Biochemist: What surface does the binder cover? The target is a peptidyl-prolyl cis-trans isomerase from Phycisphaerae, possibly a single domain of it, and the binder is a nanobody, numbered sequentially along its chain.

The target sequence is METAVAYPQAIIETDKGTITVELWDDVAPNHVKNMLDLGAKGFYDGLGFHRILDNFVIQGGCPNTKEGANGMPGTGGPGYNVNAEFNDKQHEEGVLSMARSADPNSAGSQFFICLSRGGCQHLDGEYTAFGKVIDGMDVVEAIAGVKKDGNGFPEGEMPRMTGGIKAVETA

The starting design is QVQLVESGGGLVQAGGSLRLSCAASGISLRDYDMAWYRQDPGKQRALVARIFVGGSTYYDDSVKGRFTISRDNAKNTVHLQMNSLKPEDTAVYYCNAWFIFMSEAYWGQGTQVTVSS

Structural biologist: It covers target strands bearing R51, L53, F56, Q59 and F112, a helix carrying H122 and L123, and surrounding loops, including those at A99 to A102 and G150 to N151. All structures and binding effects here are inferred by computation, not observed.

Biochemist: What does the first step, W98R in the binder's CDR3, do?

Structural biologist: The modelled interaction gets stronger, so this becomes the best design so far. Tryptophan rests against target N151 and F153. Arginine gives up F153 but hydrogen-bonds to N151, backbone included, while binder M102 gains contact with target A99 and Q110. A flexible hydrogen-bond donor may suit this polar loop, despite the like charge of target R51 nearby.

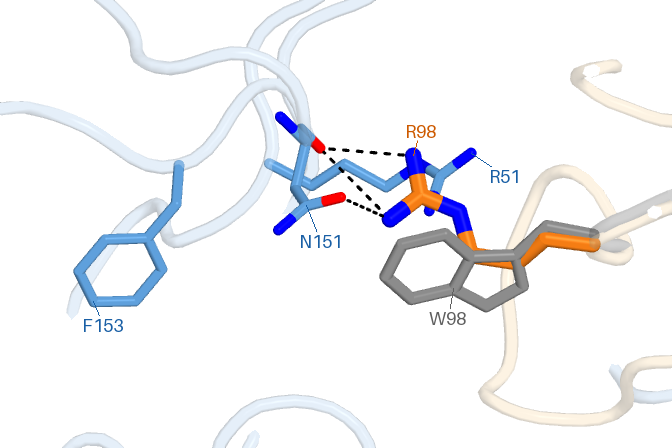
W98R, with the old side chain gray, the new one orange, and target R51, N151 and F153 blue. Each close-up shows one of several predicted models, with close polar atoms joined by dashes; the description keeps to bonds found in a majority of the models.

Biochemist: Next, R30Q + D31Q in CDR1 + I100D in CDR3?

Structural biologist: Predicted binding is greatly reduced, and no reliable complex emerges. Beforehand, binder R30 touches target H122, binder D31 sits near the similarly charged target E126, and binder I100 lies against target F56. A short acid may suit that aromatic neighbor poorly, but the replacements cannot be judged separately.

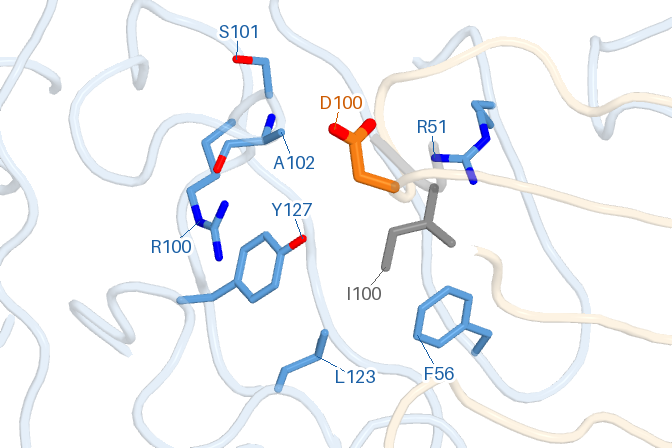
I100D beside target R51, F56, L123 and Y127.

Biochemist: And F52L in CDR2?

Structural biologist: The design is less likely to bind, by the model. Leucine keeps the ring's contacts with target L53 and N151 and adds G150. However, binder Y58 leaves target D149, and binder R98 loses part of its hold on target N151. The broader phenylalanine may support those neighbors better.

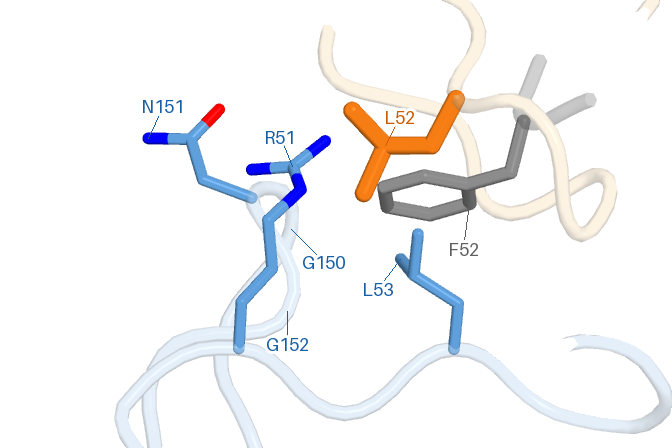
F52L among target L53, G150 and N151.

Biochemist: What about S103P in CDR3?

Structural biologist: Predicted binding is essentially unchanged, so serine stays. It only grazes target T75, whereas proline sits against both G74 and T75. Meanwhile, binder R98 loses its hydrogen bonds to target N151, so gain and loss may cancel.

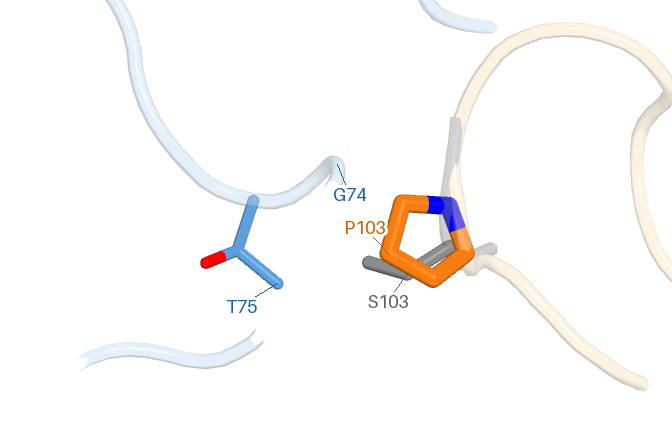
S103P next to target G74 and T75.

Biochemist: How does D31E + R98H + F101V fare?

Structural biologist: The modelled interaction gets much weaker, with no dependable docking. Glutamate retains the negative charge previously near target E126, and histidine lacks the reach of the arginine that bonds to target N151. Valine removes a ring nestled among target F56, Q59, A99, F112, L123 and Y127. Emptying that pocket is a plausible cause, though this step does not isolate it.

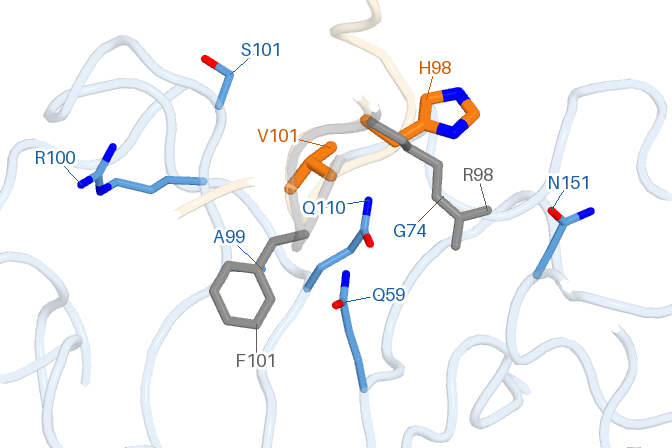
F101V and R98H, with target Q59, A99 and N151.

Biochemist: Then Y58I, in CDR2?

Structural biologist: Predicted binding drops sharply. Tyrosine spans target D149 and G150, while isoleucine reaches only G150. Binder F52 also leaves target N151, and binder R98 loses its bond to that residue's backbone, although binder V53 gains target H122. A flat ring may cover this loop better, but these modest shifts do not fully explain so large a fall.

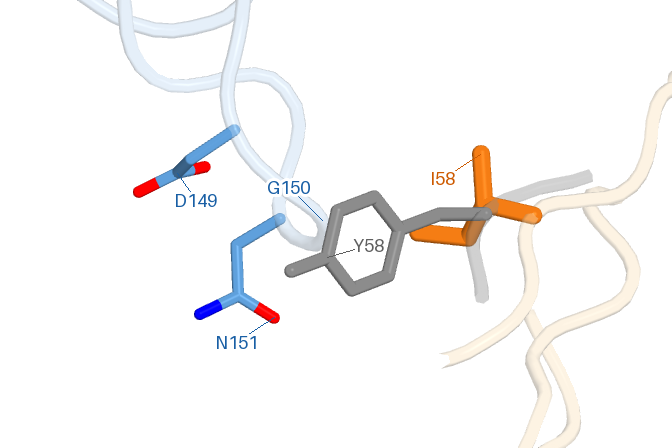
Y58I against target D149, G150 and N151.

Biochemist: What happens with G54M in the same binder loop?

Structural biologist: The modelled interaction stays about as strong, and glycine remains. It brushes target D54 and F56, whereas methionine lies against the hydrophobic L53 and F56. But binder R30 loses a backbone hydrogen bond with target H122, and binder F52 loses target N151, perhaps offsetting the added contact.

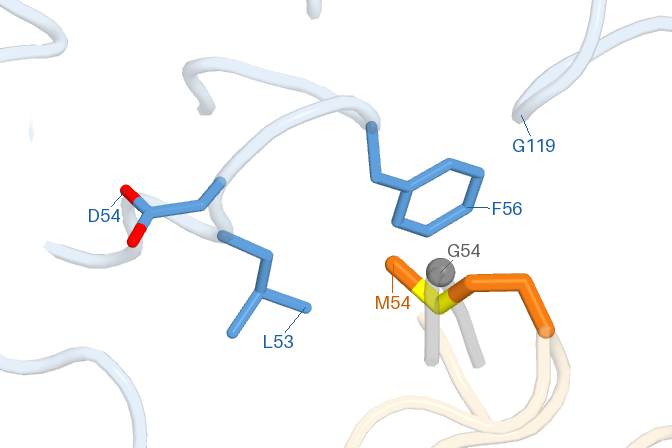
G54M near target L53, D54 and F56.

Biochemist: And its neighbor, V53H?

Structural biologist: By the model, the design is about as likely to bind, so valine stays. Histidine keeps valine's contact with target F56 and adds a hydrogen bond to target H122, and binder S103 bonds to the backbone of target P73. Against that, binder R30, F52 and Y58 each give up a contact, so the interface seems to trade interactions without profiting.

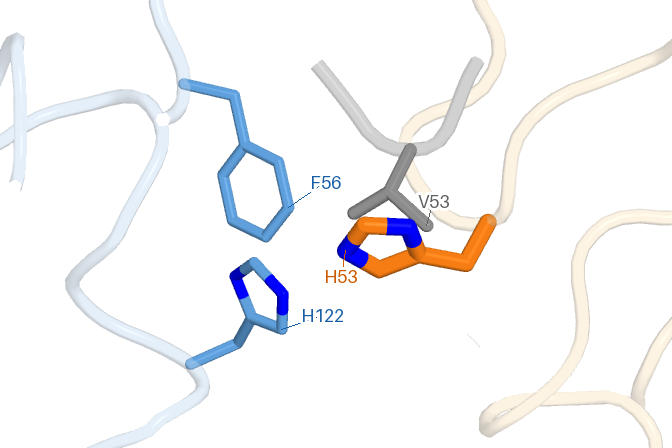
V53H beside target F56 and H122.

Biochemist: What does F99L do in CDR3?

Structural biologist: The modelled interaction gets weaker. Both side chains touch target S101 and A102, so the local contacts do not explain it. Elsewhere, binder M102 loses target A99 and Q110, and binder R30 loses its bond to target H122. The ring may help seat CDR3 along this target loop.

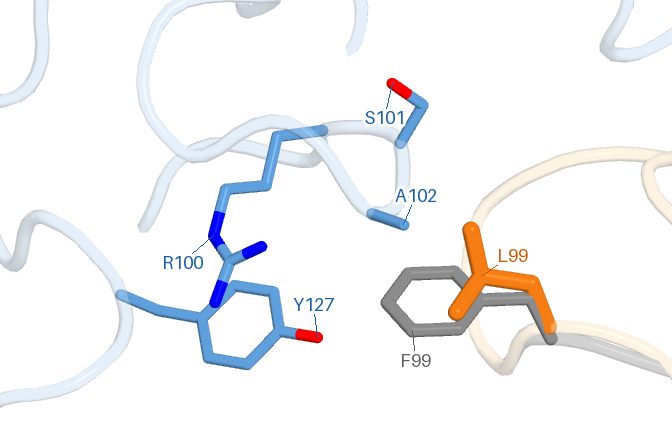
F99L alongside target R100, S101 and A102.

Biochemist: How about F52Y + Y58F + R98G?

Structural biologist: This design is far less likely to bind, by the model, which cannot place it with confidence. All the replaced residues touch the target's D149 to N151 stretch. The rings gain and lose a hydroxyl, while glycine removes the side chain that bonds to target N151 and loosens the binder's backbone. Any of these could contribute.

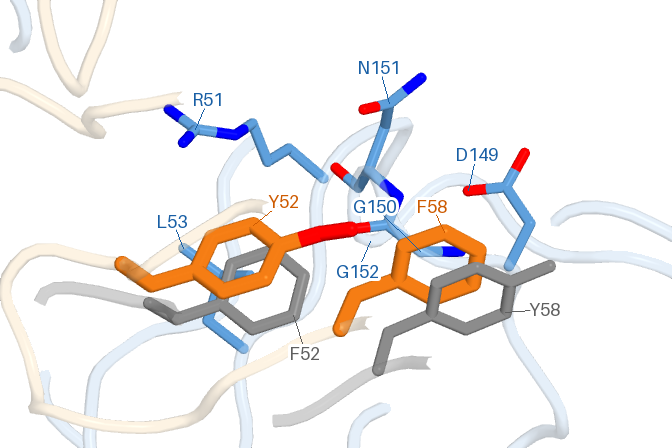
F52Y and Y58F around target L53, D149, G150 and N151.

Biochemist: And S56T in CDR2?

Structural biologist: Predicted binding hardly moves, so serine is kept. It skims target D54, and threonine skims D54 and N55. At the rim of the interface, an extra methyl probably has little to press against.

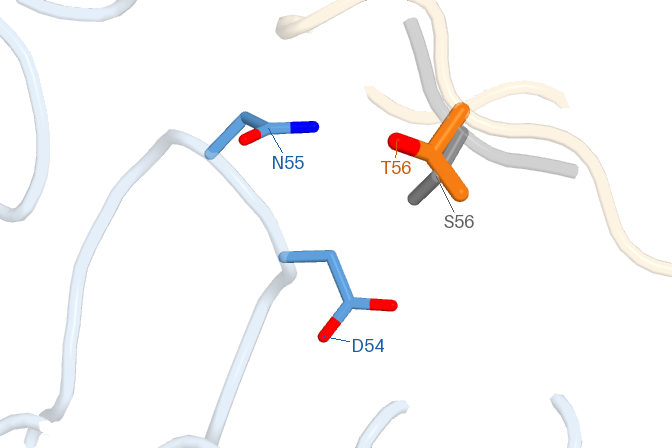
S56T near target D54 and N55.

Biochemist: Returning to binder position 99, what about F99Y?

Structural biologist: The modelled interaction is much the same, and phenylalanine stays. Tyrosine preserves the contacts with target S101 and A102 and adds hydrogen bonds to target R100, Y127 and the S101 backbone, while binder R30 loses its bond to target H122. Taken with leucine, this suggests the aromatic ring matters more than extra bonds, which may merely replace bonds to water.

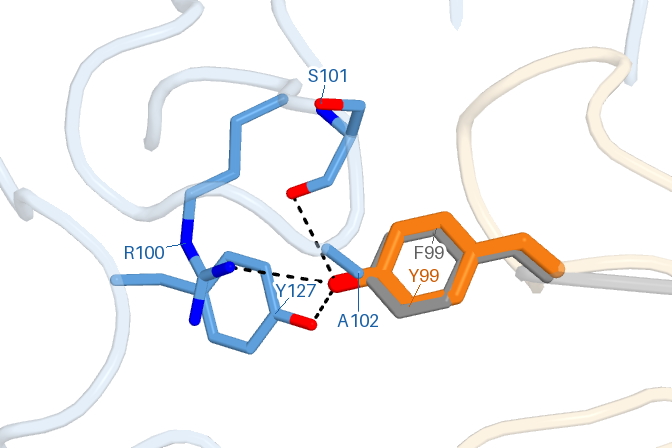
F99Y with target R100, S101, A102 and Y127.

Biochemist: And the same replacement further along CDR3, F101Y?

Structural biologist: Predicted binding is severely reduced, and no trustworthy arrangement remains. Phenylalanine fills the largely hydrophobic pocket lined by target F56, A99, F112, L123 and Y127, with a backbone hydrogen bond involving target Q59. Only a hydroxyl is added, so the pocket probably lacks either room or a partner for it.

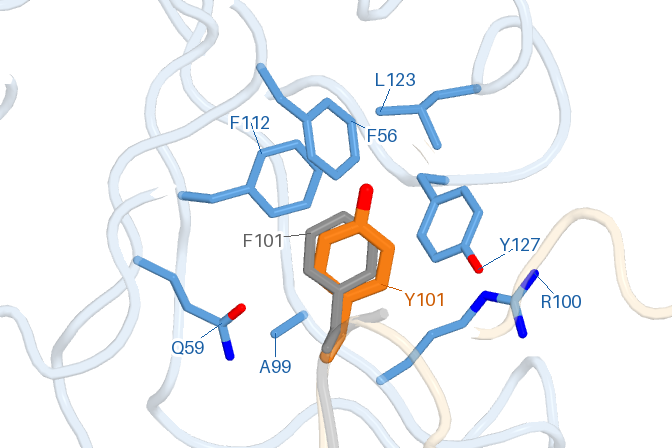
F101Y among target F56, Q59, F112, L123 and Y127.

Biochemist: What comes of D31G + I100E + S103P?

Structural biologist: Predicted binding is improved, making this the best design so far. Glycine removes an acid near target E126 and makes no lasting contact. Glutamate keeps isoleucine's contact with target F56 and backbone bond with target R51, and adds a hydrogen bond to target H122. Proline again settles against target G74 and T75. Binder V53 and F99 gain contacts, while binder R30, R50 and F52 lose some.

Relieved repulsion and glutamate's reach could both help. Proline alone made no clear difference, but no single replacement can take the credit.

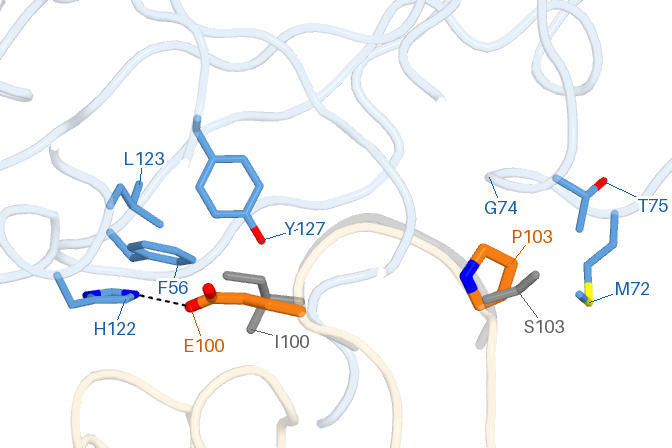
I100E and S103P, with target F56, H122, G74 and T75.

Biochemist: From that design, what does F101E do?

Structural biologist: The modelled interaction becomes far weaker, with no credible binding geometry. The ring it removes now touches target V57 as well as the rest of the pocket. Burying a carboxylate among such nonpolar side chains is probably costly, consistent with the poor showing of tyrosine here.

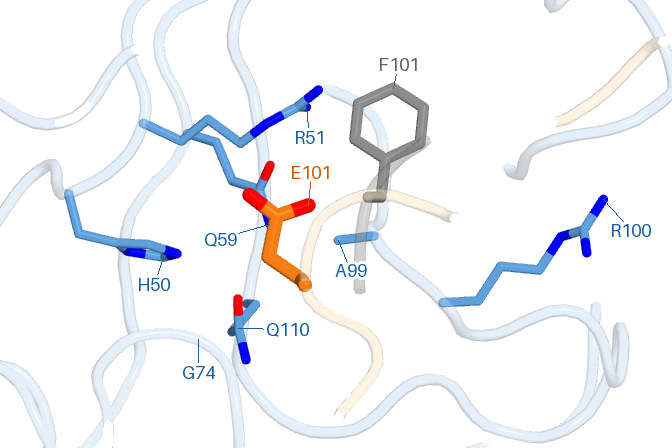
F101E laid onto the earlier design's pose, with target R51, Q59, A99 and Q110.

Biochemist: And M102R, next along CDR3?

Structural biologist: The design is more likely to bind, by the model, and the replacement is kept. Methionine touches target A99, R100, S101 and Q110. Arginine retains R100 and S101 and trades the others for target T75, hydrogen-bonding to its backbone. Binder Y37 gains a bond to target N151 and binder E104 reaches target T75, although binder E100 loses its backbone bond with target R51. A long side chain with a polar tip seems suited to bridging these loops.

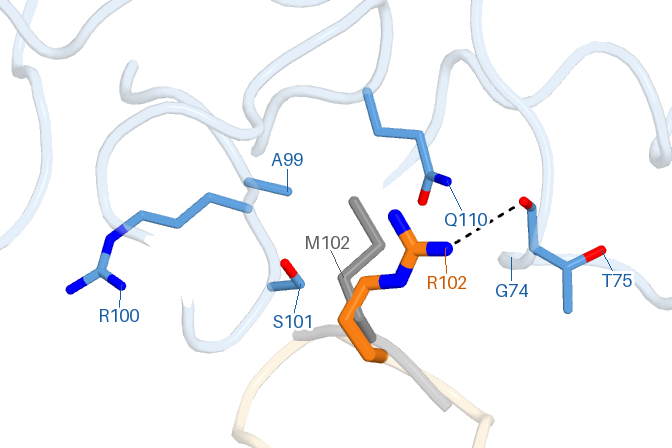
M102R between target T75, R100 and S101.

Biochemist: Which design is best overall?

Structural biologist: That one, carrying D31G + W98R + I100E + M102R + S103P. Its predicted binding is greatly improved over the start, and its interface is modelled with confidence.

Its sequence is QVQLVESGGGLVQAGGSLRLSCAASGISLRGYDMAWYRQDPGKQRALVARIFVGGSTYYDDSVKGRFTISRDNAKNTVHLQMNSLKPEDTAVYYCNARFEFRPEAYWGQGTQVTVSS

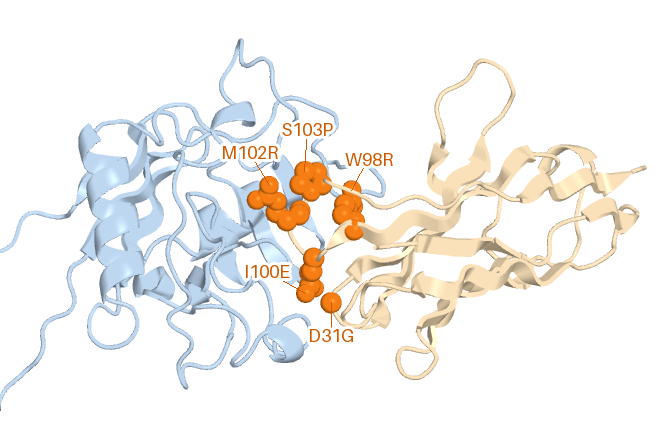
The whole final complex, with the target pale blue, the binder pale orange, and side chains that differ from the start as orange spheres.

Biochemist: So what does this target want from a binder?

Structural biologist: The predictions favor phenylalanine at binder position 101, filling the pocket around target F56, F112 and L123. They also favor aromatic rings at binder 52, 58 and 99, lying against target L53, G150 and the R100 to A102 loop respectively.

Around that core, they favor long, polar side chains: arginine at binder 98 for target N151, and at binder 102 for the backbone of target T75. Glutamate at binder 100, reaching target H122, is supported only together with glycine at 31 and proline at 103. Binder R30 and D33 form salt bridges with target E126 and R51, though neither is tested alone.

The predictions argue against a hydroxyl or an acid in the pocket, and against replacing the flanking rings with branched aliphatic side chains. Larger residues at binder 53, 54 or 56 are tolerated, but their extra contacts bring no predicted gain.